# Lab notebook: a two-helix minibinder on Nitrospira RecX

## The target surface

The binder covers a patch of the regulatory protein RecX from Nitrospira where helices meet two loops. Nonpolar side chains lie beside glutamine, arginine and a loop tyrosine, so the patch offers both greasy packing and polar partners. The binder is a 64-residue minibinder that meets it with an N-terminal loop and two helices. Structures and binding effects alike were computed with a model; nothing was measured.

Target sequence: MTSGRIGRSDRVVKQPLQEEGKWLQLAVGYLAVRDRTSLQVRHLLHRKGVSRTQIERVVRRLFQLGYLNDRAYAERWITGRLARRPTGRERLKAELAEKGIDPATIEDLLRNLPDEMTLARSALDVLRRTGREMTPIQTVRRLRQRGFDEETIRCMIGEDRLTHEGPGS

Starting binder sequence: PPSFFGSFSREQRRETRRFLRRKRRRRRRLGEENPNEFDEEDLRELFRFLERLAEEARRRRRRR

A model of the two together, with the target as the first chain:
Amino acid sequence: MTSGRIGRSDRVVKQPLQEEGKWLQLAVGYLAVRDRTSLQVRHLLHRKGVSRTQIERVVRRLFQLGYLNDRAYAERWITGRLARRPTGRERLKAELAEKGIDPATIEDLLRNLPDEMTLARSALDVLRRTGREMTPIQTVRRLRQRGFDEETIRCMIGEDRLTHEGPGS
Amino acid sequence: PPSFFGSFSREQRRETRRFLRRKRRRRRRLGEENPNEFDEEDLRELFRFLERLAEEARRRRRRR
């Protein structure tokens, strides 16, 4: 009597390395295009339907390999962001949080930046060089839009008024 | 001071893109149905490649 054909499913039991490796390969390809945060990688994998457990395994591996480094990402981003368009510290904090940088890292990085007044002076200098002449009201609006706090804006306008007040006619 | 983070990250990405392209081309040439879906051997090669690249970058930083 000939043995019958095995009737079990053709589904192969996945090895832990093969499953993690598949998603690692996808994430590495994503990172190969440009810098990404761990949150951005988690979102990619989530959109692909990857389980939370597997997402965290992949992200952990990428951290171990040095392919993810949220602090390094934030440092590079801050440098480029401030060089293009100086912003207030609260706006910078909000933008970093949106990218998934943890609060402790954000606070540490902000501690190493110039104070709010120094950043505001830089922003004002840029606005005056690259923009049309502005009234004090327009200046306040522009600084507020860049995320500087009201105390700093008031100090900047007060200093500017003292510097630009000439003899009355 | 030198841009540690920018130089390392850019070079690492470039080498990674090159590795991935070479692997996909080879799988395509061999008639693989899904050249973007690496088998177990390719994944091991990827892991070794990533580890080697990371170690090379660490050695480069130490020479400074």

At the outset, the binder's helix 1 lay near the target's Ala32, Arg34, Asp35 and Tyr67. Its helix 2 ran along the target's Gly21, Leu24, Gln25, Val28, Arg61 and Leu65. Each trial below was compared with the parent sequence, the best design up to that point.

## Helix 1, helix 2 and the N-terminal loop

Trial 1 made the edit Thr16Trp/Phe38Gln. In helix 1, Thr16 packed on the target's Ala32 and hydrogen-bonded to its Tyr67. Phe38, in the loop before helix 2, packed on the target's Gln25.

With Thr16Trp/Phe38Gln, the predicted affinity of the binder for the target fell sharply. The model could no longer place the binder reliably, so there were no new contacts to read. Tryptophan's much greater bulk may have been too large for helix 1's close approach, but the loss of Phe38's ring could equally have mattered. The parent sequence was unchanged.

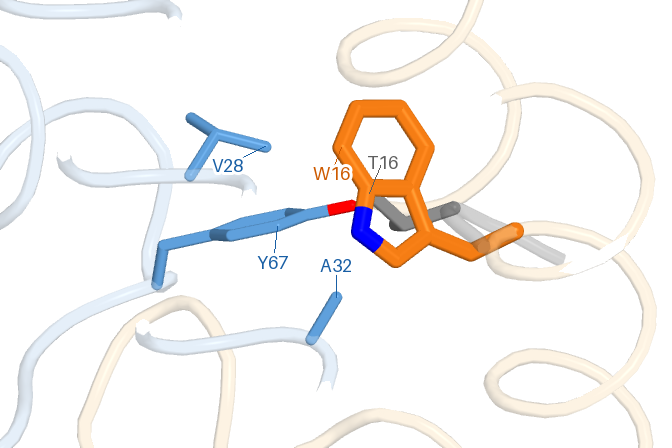
Thr16Trp, with the old side chain gray, the new one orange and the target's Val28, Ala32 and Tyr67 blue; the variant is laid onto the earlier design's pose. Each close-up shows one of several predicted models, with close polar atoms joined by dashes; the description keeps to bonds found in a majority of the models.

Trial 2 made the edit Leu43Met/Leu50Phe, both in helix 2. Leu43 packed on the target's Gly21, and Leu50 on its Val28, Leu65 and Tyr67.

As a result of Leu43Met/Leu50Phe, much of the predicted affinity toward the target was lost, and no trustworthy placement remained. Both new residues are nonpolar, so polarity is an unlikely cause; the larger ring at position 50 may have fitted poorly. The pair was not separated, and the parent sequence stayed.

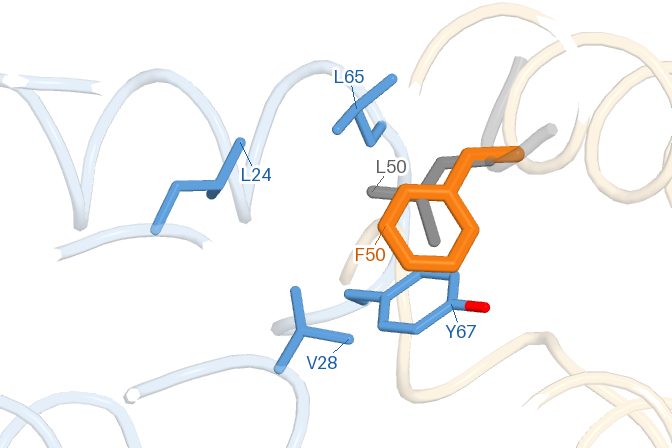
Leu50Phe beside the target's Leu24, Val28, Leu65 and Tyr67, with the variant laid onto the earlier design's pose.

Trial 3 made the edit Phe8Met/Glu40Ala. Phe8, in the N-terminal loop, only grazed the target's Gly66, and Glu40, early in helix 2, had a similarly slight contact with its Gln18.

The Phe8Met/Glu40Ala variant of the binder gained predicted affinity and became the parent sequence. Met8 now packed on the target's Leu31 and Tyr67, while Ala40 touched Gln18 as lightly as before. The backbones of Leu50 and Ala54 gained hydrogen bonds to Tyr67, though Arg13 lost its salt bridge with Asp35 and Thr16 its hydrogen bond to Tyr67. Methionine's new nonpolar packing is a likely contributor, but the two edits came together.

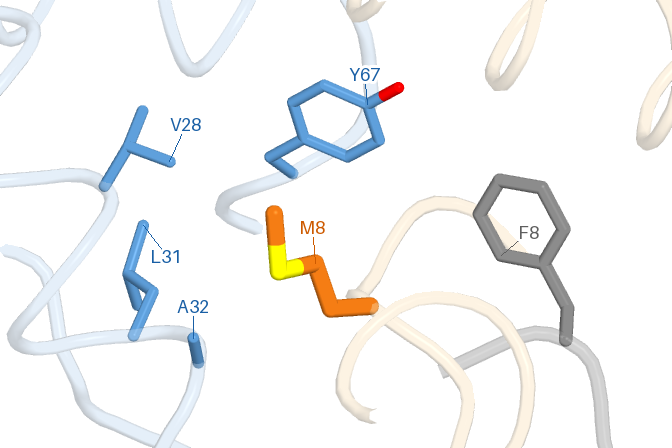
Phe8Met near the target's Val28, Leu31, Ala32 and Tyr67, with the old binder laid onto the new pose.

## Helix 2 along Gln25 and Arg61

Trial 4 made a single edit, Leu46Glu, in helix 2. Leu46 packed on the target's Gln25.

With Leu46Glu, the affinity of the binder for the target was predicted to fall steeply, and the modelled complex lost its dependable pose. The likely reason is that a charged side chain replaced a nonpolar one at a packing position. With no other edit present, the loss belongs to this one. The parent sequence stayed.

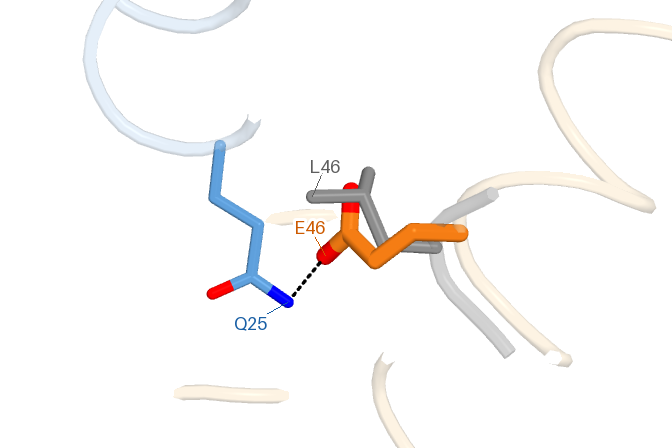
Leu46Glu beside the target's Gln25.

Trial 5 made the edit Phe38Leu/Phe47Trp/Glu51Asp. Phe38 packed on the target's Gln25, Phe47 on its Leu24, and Glu51 lightly met its Leu65.

As a result of Phe38Leu/Phe47Trp/Glu51Asp, predicted affinity toward the target was lost, though the binder kept its place. Leu38 still packed on Gln25, Trp47 reached both Leu24 and Arg61, and Asp51 formed a salt bridge with Arg61. These contacts look no poorer than the old ones and do not explain the loss. The parent sequence was kept.

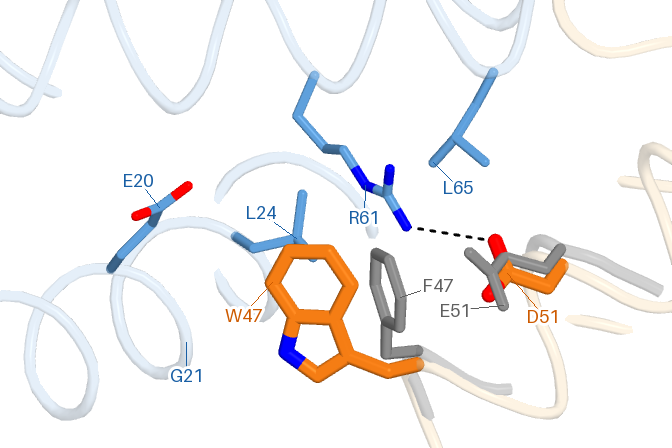
Phe47Trp and Glu51Asp near the target's Glu20, Gly21, Leu24, Arg61 and Leu65.

Trial 6 made the edit Leu46Phe/Leu50Asn. Leu46 packed on the target's Gln25. Leu50 packed on its Leu24, Val28 and Tyr67, and its backbone hydrogen-bonded to Tyr67.

The Leu46Phe/Leu50Asn variant of the binder lost a great deal of predicted affinity, and its position on the target became uncertain. Polar asparagine probably suited the nonpolar surroundings of position 50 badly, although Leu46Phe may have shared in the damage. The parent sequence did not change.

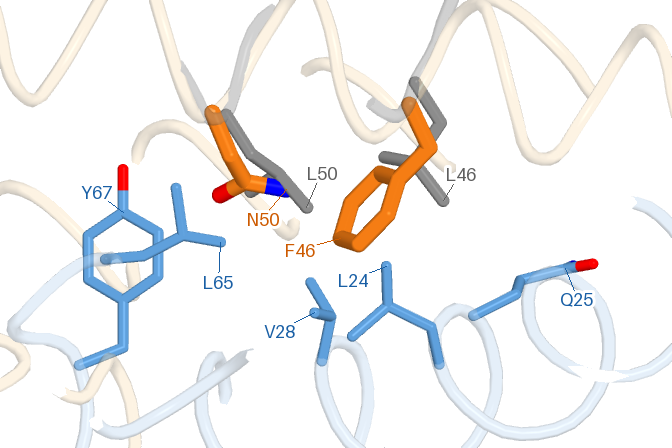
Leu50Asn and Leu46Phe near the target's Leu24, Gln25, Val28, Leu65 and Tyr67, with the variant laid onto the earlier design's pose.

Trial 7 made the edit Gln12Leu/Phe38Glu/Glu51Ala. Gln12, in helix 1, had a marginal contact with the target's Tyr67. Phe38 packed on Gln25, and Glu51 lay at the edge of Leu65.

With Gln12Leu/Phe38Glu/Glu51Ala, the binder's predicted affinity for the target dropped far below the parent's, with no reliable pose. Phe38Glu replaced an aromatic packing residue with a charged one, a plausible cause, but three edits were mixed here. None was carried forward.

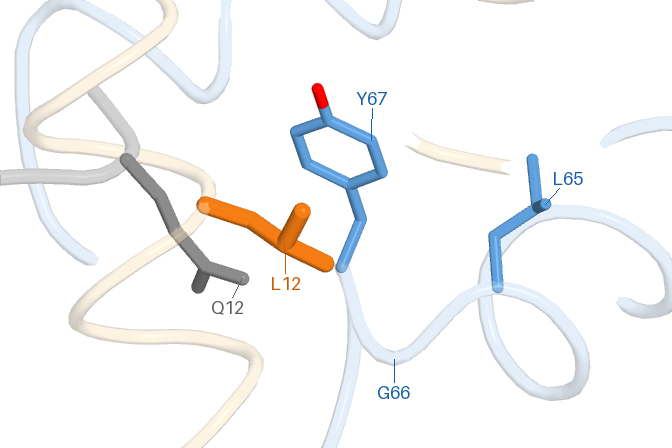
Gln12Leu near the target's Leu65, Gly66 and Tyr67.

Trial 8 made the edit Phe4Asn/Ala40Gln/Leu43Gln. Phe4, near the N-terminus, had no lasting contact with the target. Ala40 brushed Gln18, and Leu43 packed on the target's Gln18, Gly21 and Lys22.

As a result of Phe4Asn/Ala40Gln/Leu43Gln, predicted affinity toward the target was neither gained nor lost. Gln40 now packed on Gln18, while Gln43 kept only Gly21; Asn4 remained without a steady partner. The longer side chain at position 40 may have made up for packing lost at position 43. The parent sequence stayed.

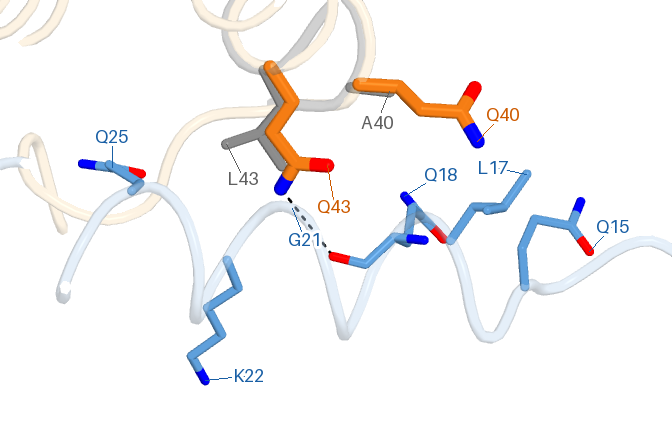
Leu43Gln and Ala40Gln near the target's Gln15, Leu17, Gln18, Gly21, Lys22 and Gln25.

## The N-terminal loop near Arg76

Trial 9 made the single edit Phe4Trp, at the same contact-free loop position.

The Phe4Trp variant of the binder lost predicted affinity. Trp4 had no steady target contact either, so the contacts leave the loss unexplained. The parent sequence kept Phe4.

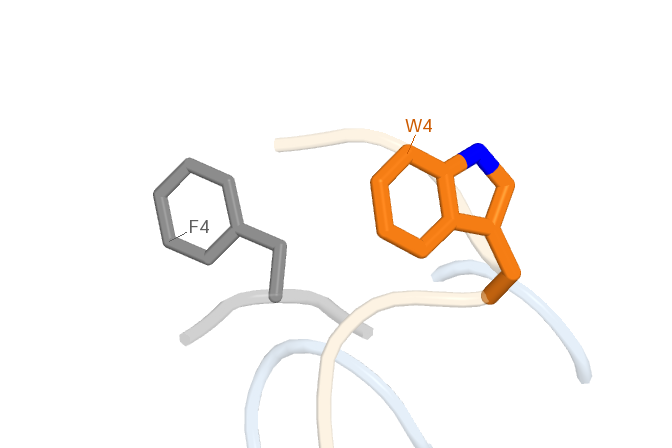
Phe4Trp, with the old binder laid onto the new pose and no target residue close enough to be drawn.

Trial 10 made another single edit there, Phe4Glu, again starting from a phenylalanine without a lasting target contact.

With Phe4Glu, the predicted affinity of the binder for the target rose, and the edit entered the parent sequence. Glu4 made no steady contact. Its negative charge might be drawn at a distance toward the target's positive Arg76, but that is a tentative reading.

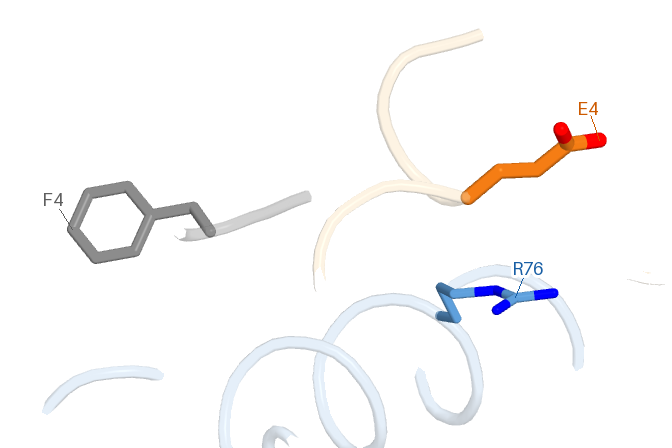
Phe4Glu and the target's Arg76, with the old binder laid onto the new pose.

Trial 11 made the single edit Ser7Lys. Ser7 shared a backbone-to-backbone hydrogen bond with the target's Gly66 and also hydrogen-bonded to its Arg76.

As a result of Ser7Lys, predicted affinity toward the target was lost. Lys7 kept the Gly66 bond and packed on Asp35 and Arg76. Elsewhere, Leu50 gained packing on Leu65, while Arg13 lost its packing on Leu31 and Arg34. The likely cost was repulsion between two positive charges, Lys7 and Arg76. Ser7 remained in the parent sequence.

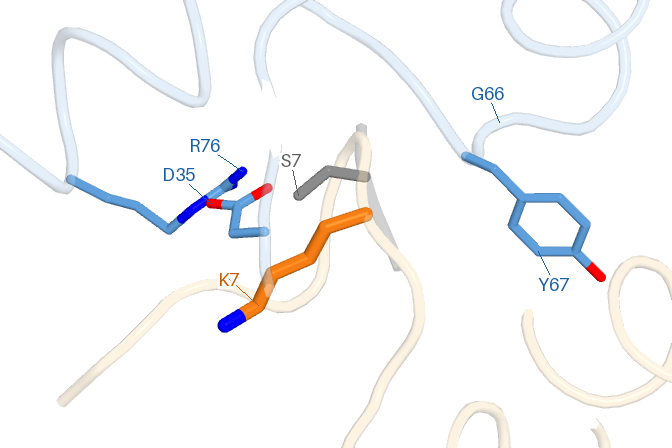
Ser7Lys near the target's Asp35, Gly66, Tyr67 and Arg76.

## Both helices, from Arg34 to Arg61

Trial 12 made the edit Arg13Asn/Glu41Ile/Glu51Asp. Arg13, in helix 1, packed on the target's Leu31, Ala32 and Arg34. Glu41 had no steady partner, and Glu51 skimmed Leu65.

The Arg13Asn/Glu41Ile/Glu51Asp variant of the binder lost predicted affinity heavily, and the model gave no firm placement. Asparagine is much shorter than arginine and probably could not cover the same surface, though the other edits may have contributed. The parent sequence was retained.

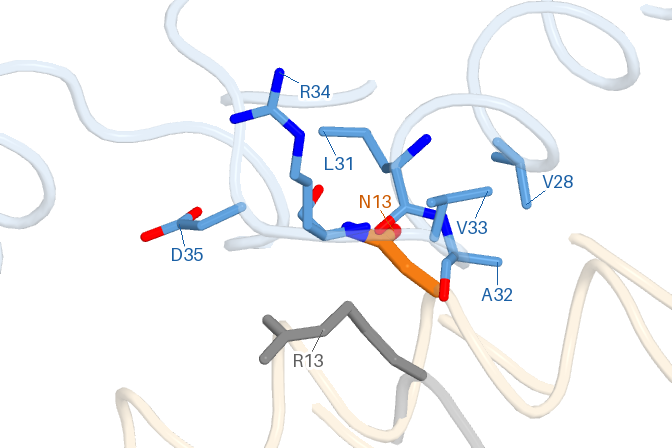
Arg13Asn near the target's Val28, Leu31, Ala32, Val33, Arg34 and Asp35, with the variant laid onto the earlier design's pose.

Trial 13 made the edit Arg44Ile/Leu50Ile in helix 2. Arg44 had no steady target contact. Leu50 packed on the target's Leu24, Val28 and Tyr67, with its backbone hydrogen-bonded to Tyr67.

With Arg44Ile/Leu50Ile, the predicted affinity of the binder for the target collapsed, along with confidence in the pose. Isoleucine matches leucine in size and polarity but branches differently, so shape may matter at position 50. Arg44Ile was not tested apart from it. The parent sequence stayed.

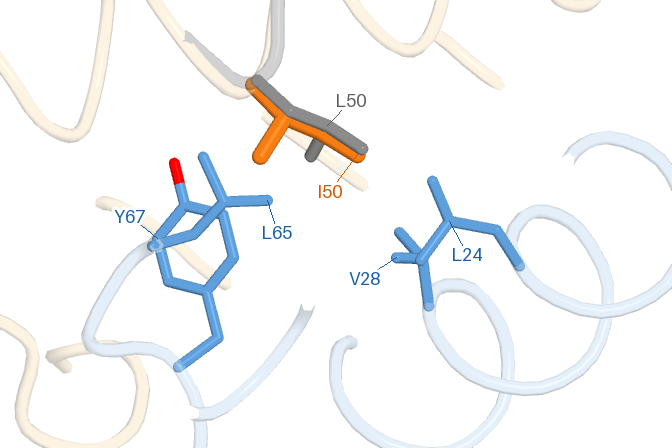
Leu50Ile near the target's Leu24, Val28, Leu65 and Tyr67, with the variant laid onto the earlier design's pose.

Trial 14 made the edit Ser7Gly/Leu20Phe/Phe47Ser. Ser7 bonded to the target's Gly66 and Arg76 as before. Leu20, in helix 1, was just within reach of Gly29, and Phe47 packed on Leu24 and Arg61.

As a result of Ser7Gly/Leu20Phe/Phe47Ser, predicted affinity toward the target was gained, and all three edits joined the parent sequence. Gly7 kept its backbone bond to Gly66. Phe20 packed on Gln25, Val28 and Gly29, and Ser47 hydrogen-bonded to Arg61. The backbones of Gly6 and Met8 gained hydrogen bonds to Arg76 and Tyr67, respectively. Phe20's larger nonpolar surface probably helped, but the gain belongs to the group.

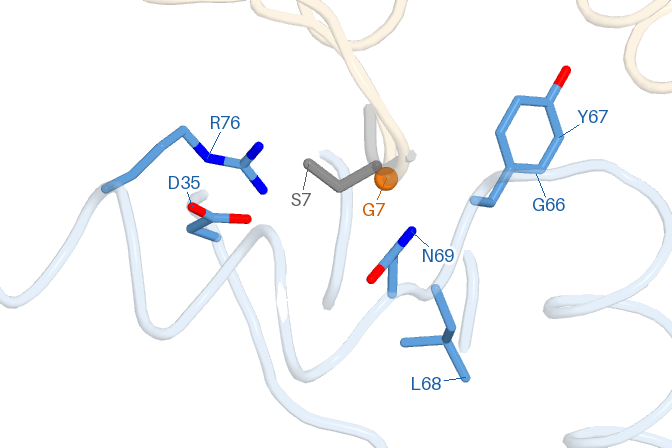
Ser7Gly near the target's Asp35, Gly66, Tyr67, Leu68, Asn69 and Arg76.

## The N-terminal loop and the middle of helix 1

Trial 15 made the edit Phe5Leu/Gly6Pro. Phe5 made only loose contact with the target's Ala72 and Arg76, while Gly6's backbone hydrogen-bonded to Arg76.

The Phe5Leu/Gly6Pro variant of the binder kept its predicted affinity. Leu5 packed on Gly66 and gained a backbone hydrogen bond to Asn69, and Pro6 preserved the bond to Arg76. Why the added contacts brought no gain is not clear from the model. The parent sequence stayed.

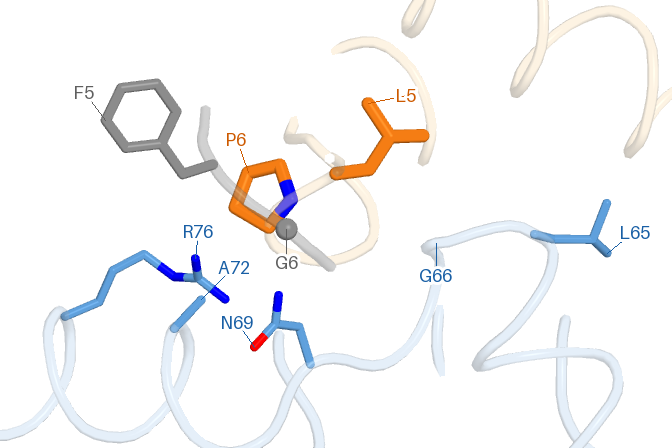
Gly6Pro and Phe5Leu near the target's Leu65, Gly66, Asn69, Ala72 and Arg76.

Trial 16 made the edit Thr16Val/Arg60Lys. Thr16 packed on the target's Ala32, and Arg60, in helix 2, had no steady contact.

With Thr16Val/Arg60Lys, the predicted affinity of the binder for the target stayed where it was. Val16 packed on both Val28 and Ala32, Lys60 still had no partner, and Ala54 lost its packing on Tyr67. The nonpolar gain at position 16 may have been offset by that loss. The edit was not carried forward.

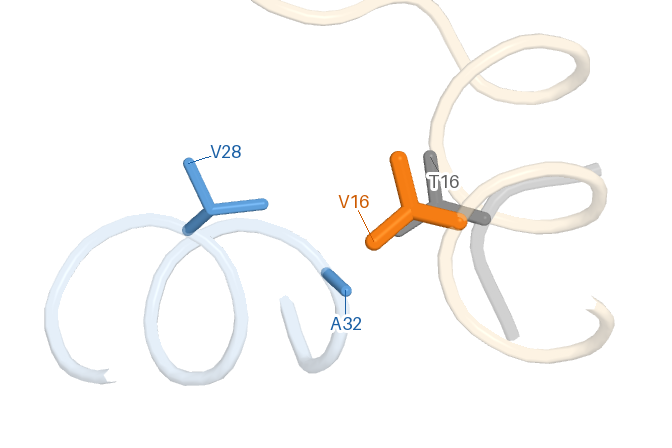
Thr16Val near the target's Val28 and Ala32.

## The best design and what the target wants

The best design was the parent sequence set in Trial 14, carrying Phe4Glu, Ser7Gly, Phe8Met, Leu20Phe, Glu40Ala and Phe47Ser. Its predicted affinity was far above that of the starting design.

Final binder sequence: PPSEFGGMSREQRRETRRFFRRKRRRRRRLGEENPNEFDAEDLRELSRFLERLAEEARRRRRRR

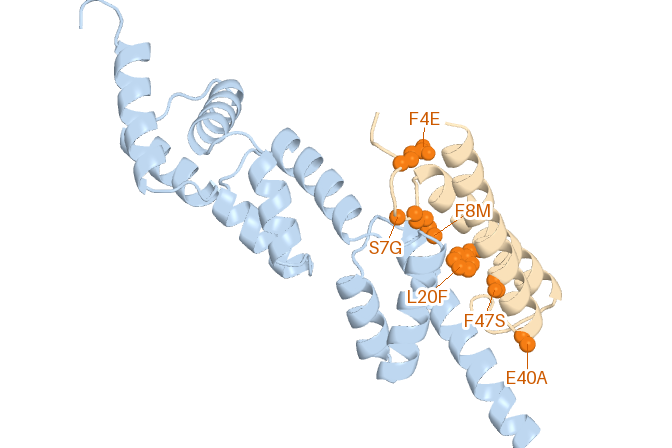
The whole final complex, with the target pale blue, the binder pale orange and the side chains that differ from the start shown as orange spheres.

The predictions favor a nonpolar core on helix 2. Leu46 is the clearest case, since glutamate alone was very costly there. Leu50 is best left as leucine: phenylalanine, asparagine and isoleucine all accompanied large losses, though always beside another edit. Position 43 seems more forgiving, as glutamine was tolerated within a group. At position 38, a nonpolar side chain over the target's Gln25 looks sensible, but every test there was mixed.

On helix 1, they favor long Arg13 across Leu31, Ala32 and Arg34, and aromatic Phe20 near Gln25 and Val28, both with the doubt that comes from grouped edits. Position 16 accepted threonine or valine; tryptophan is a risk.

In the N-terminal loop, Met8 suits Leu31 and Tyr67, and a small residue at position 7 keeps the backbone bond to Gly66. A positive charge at position 7, close to Arg76, is best avoided. Position 4 favored glutamate over phenylalanine and tryptophan, for reasons the contacts do not settle. Near Arg61, a hydrogen-bonding serine at position 47 and an acidic residue at position 51 fit the best predicted interface, although neither was proved helpful on its own.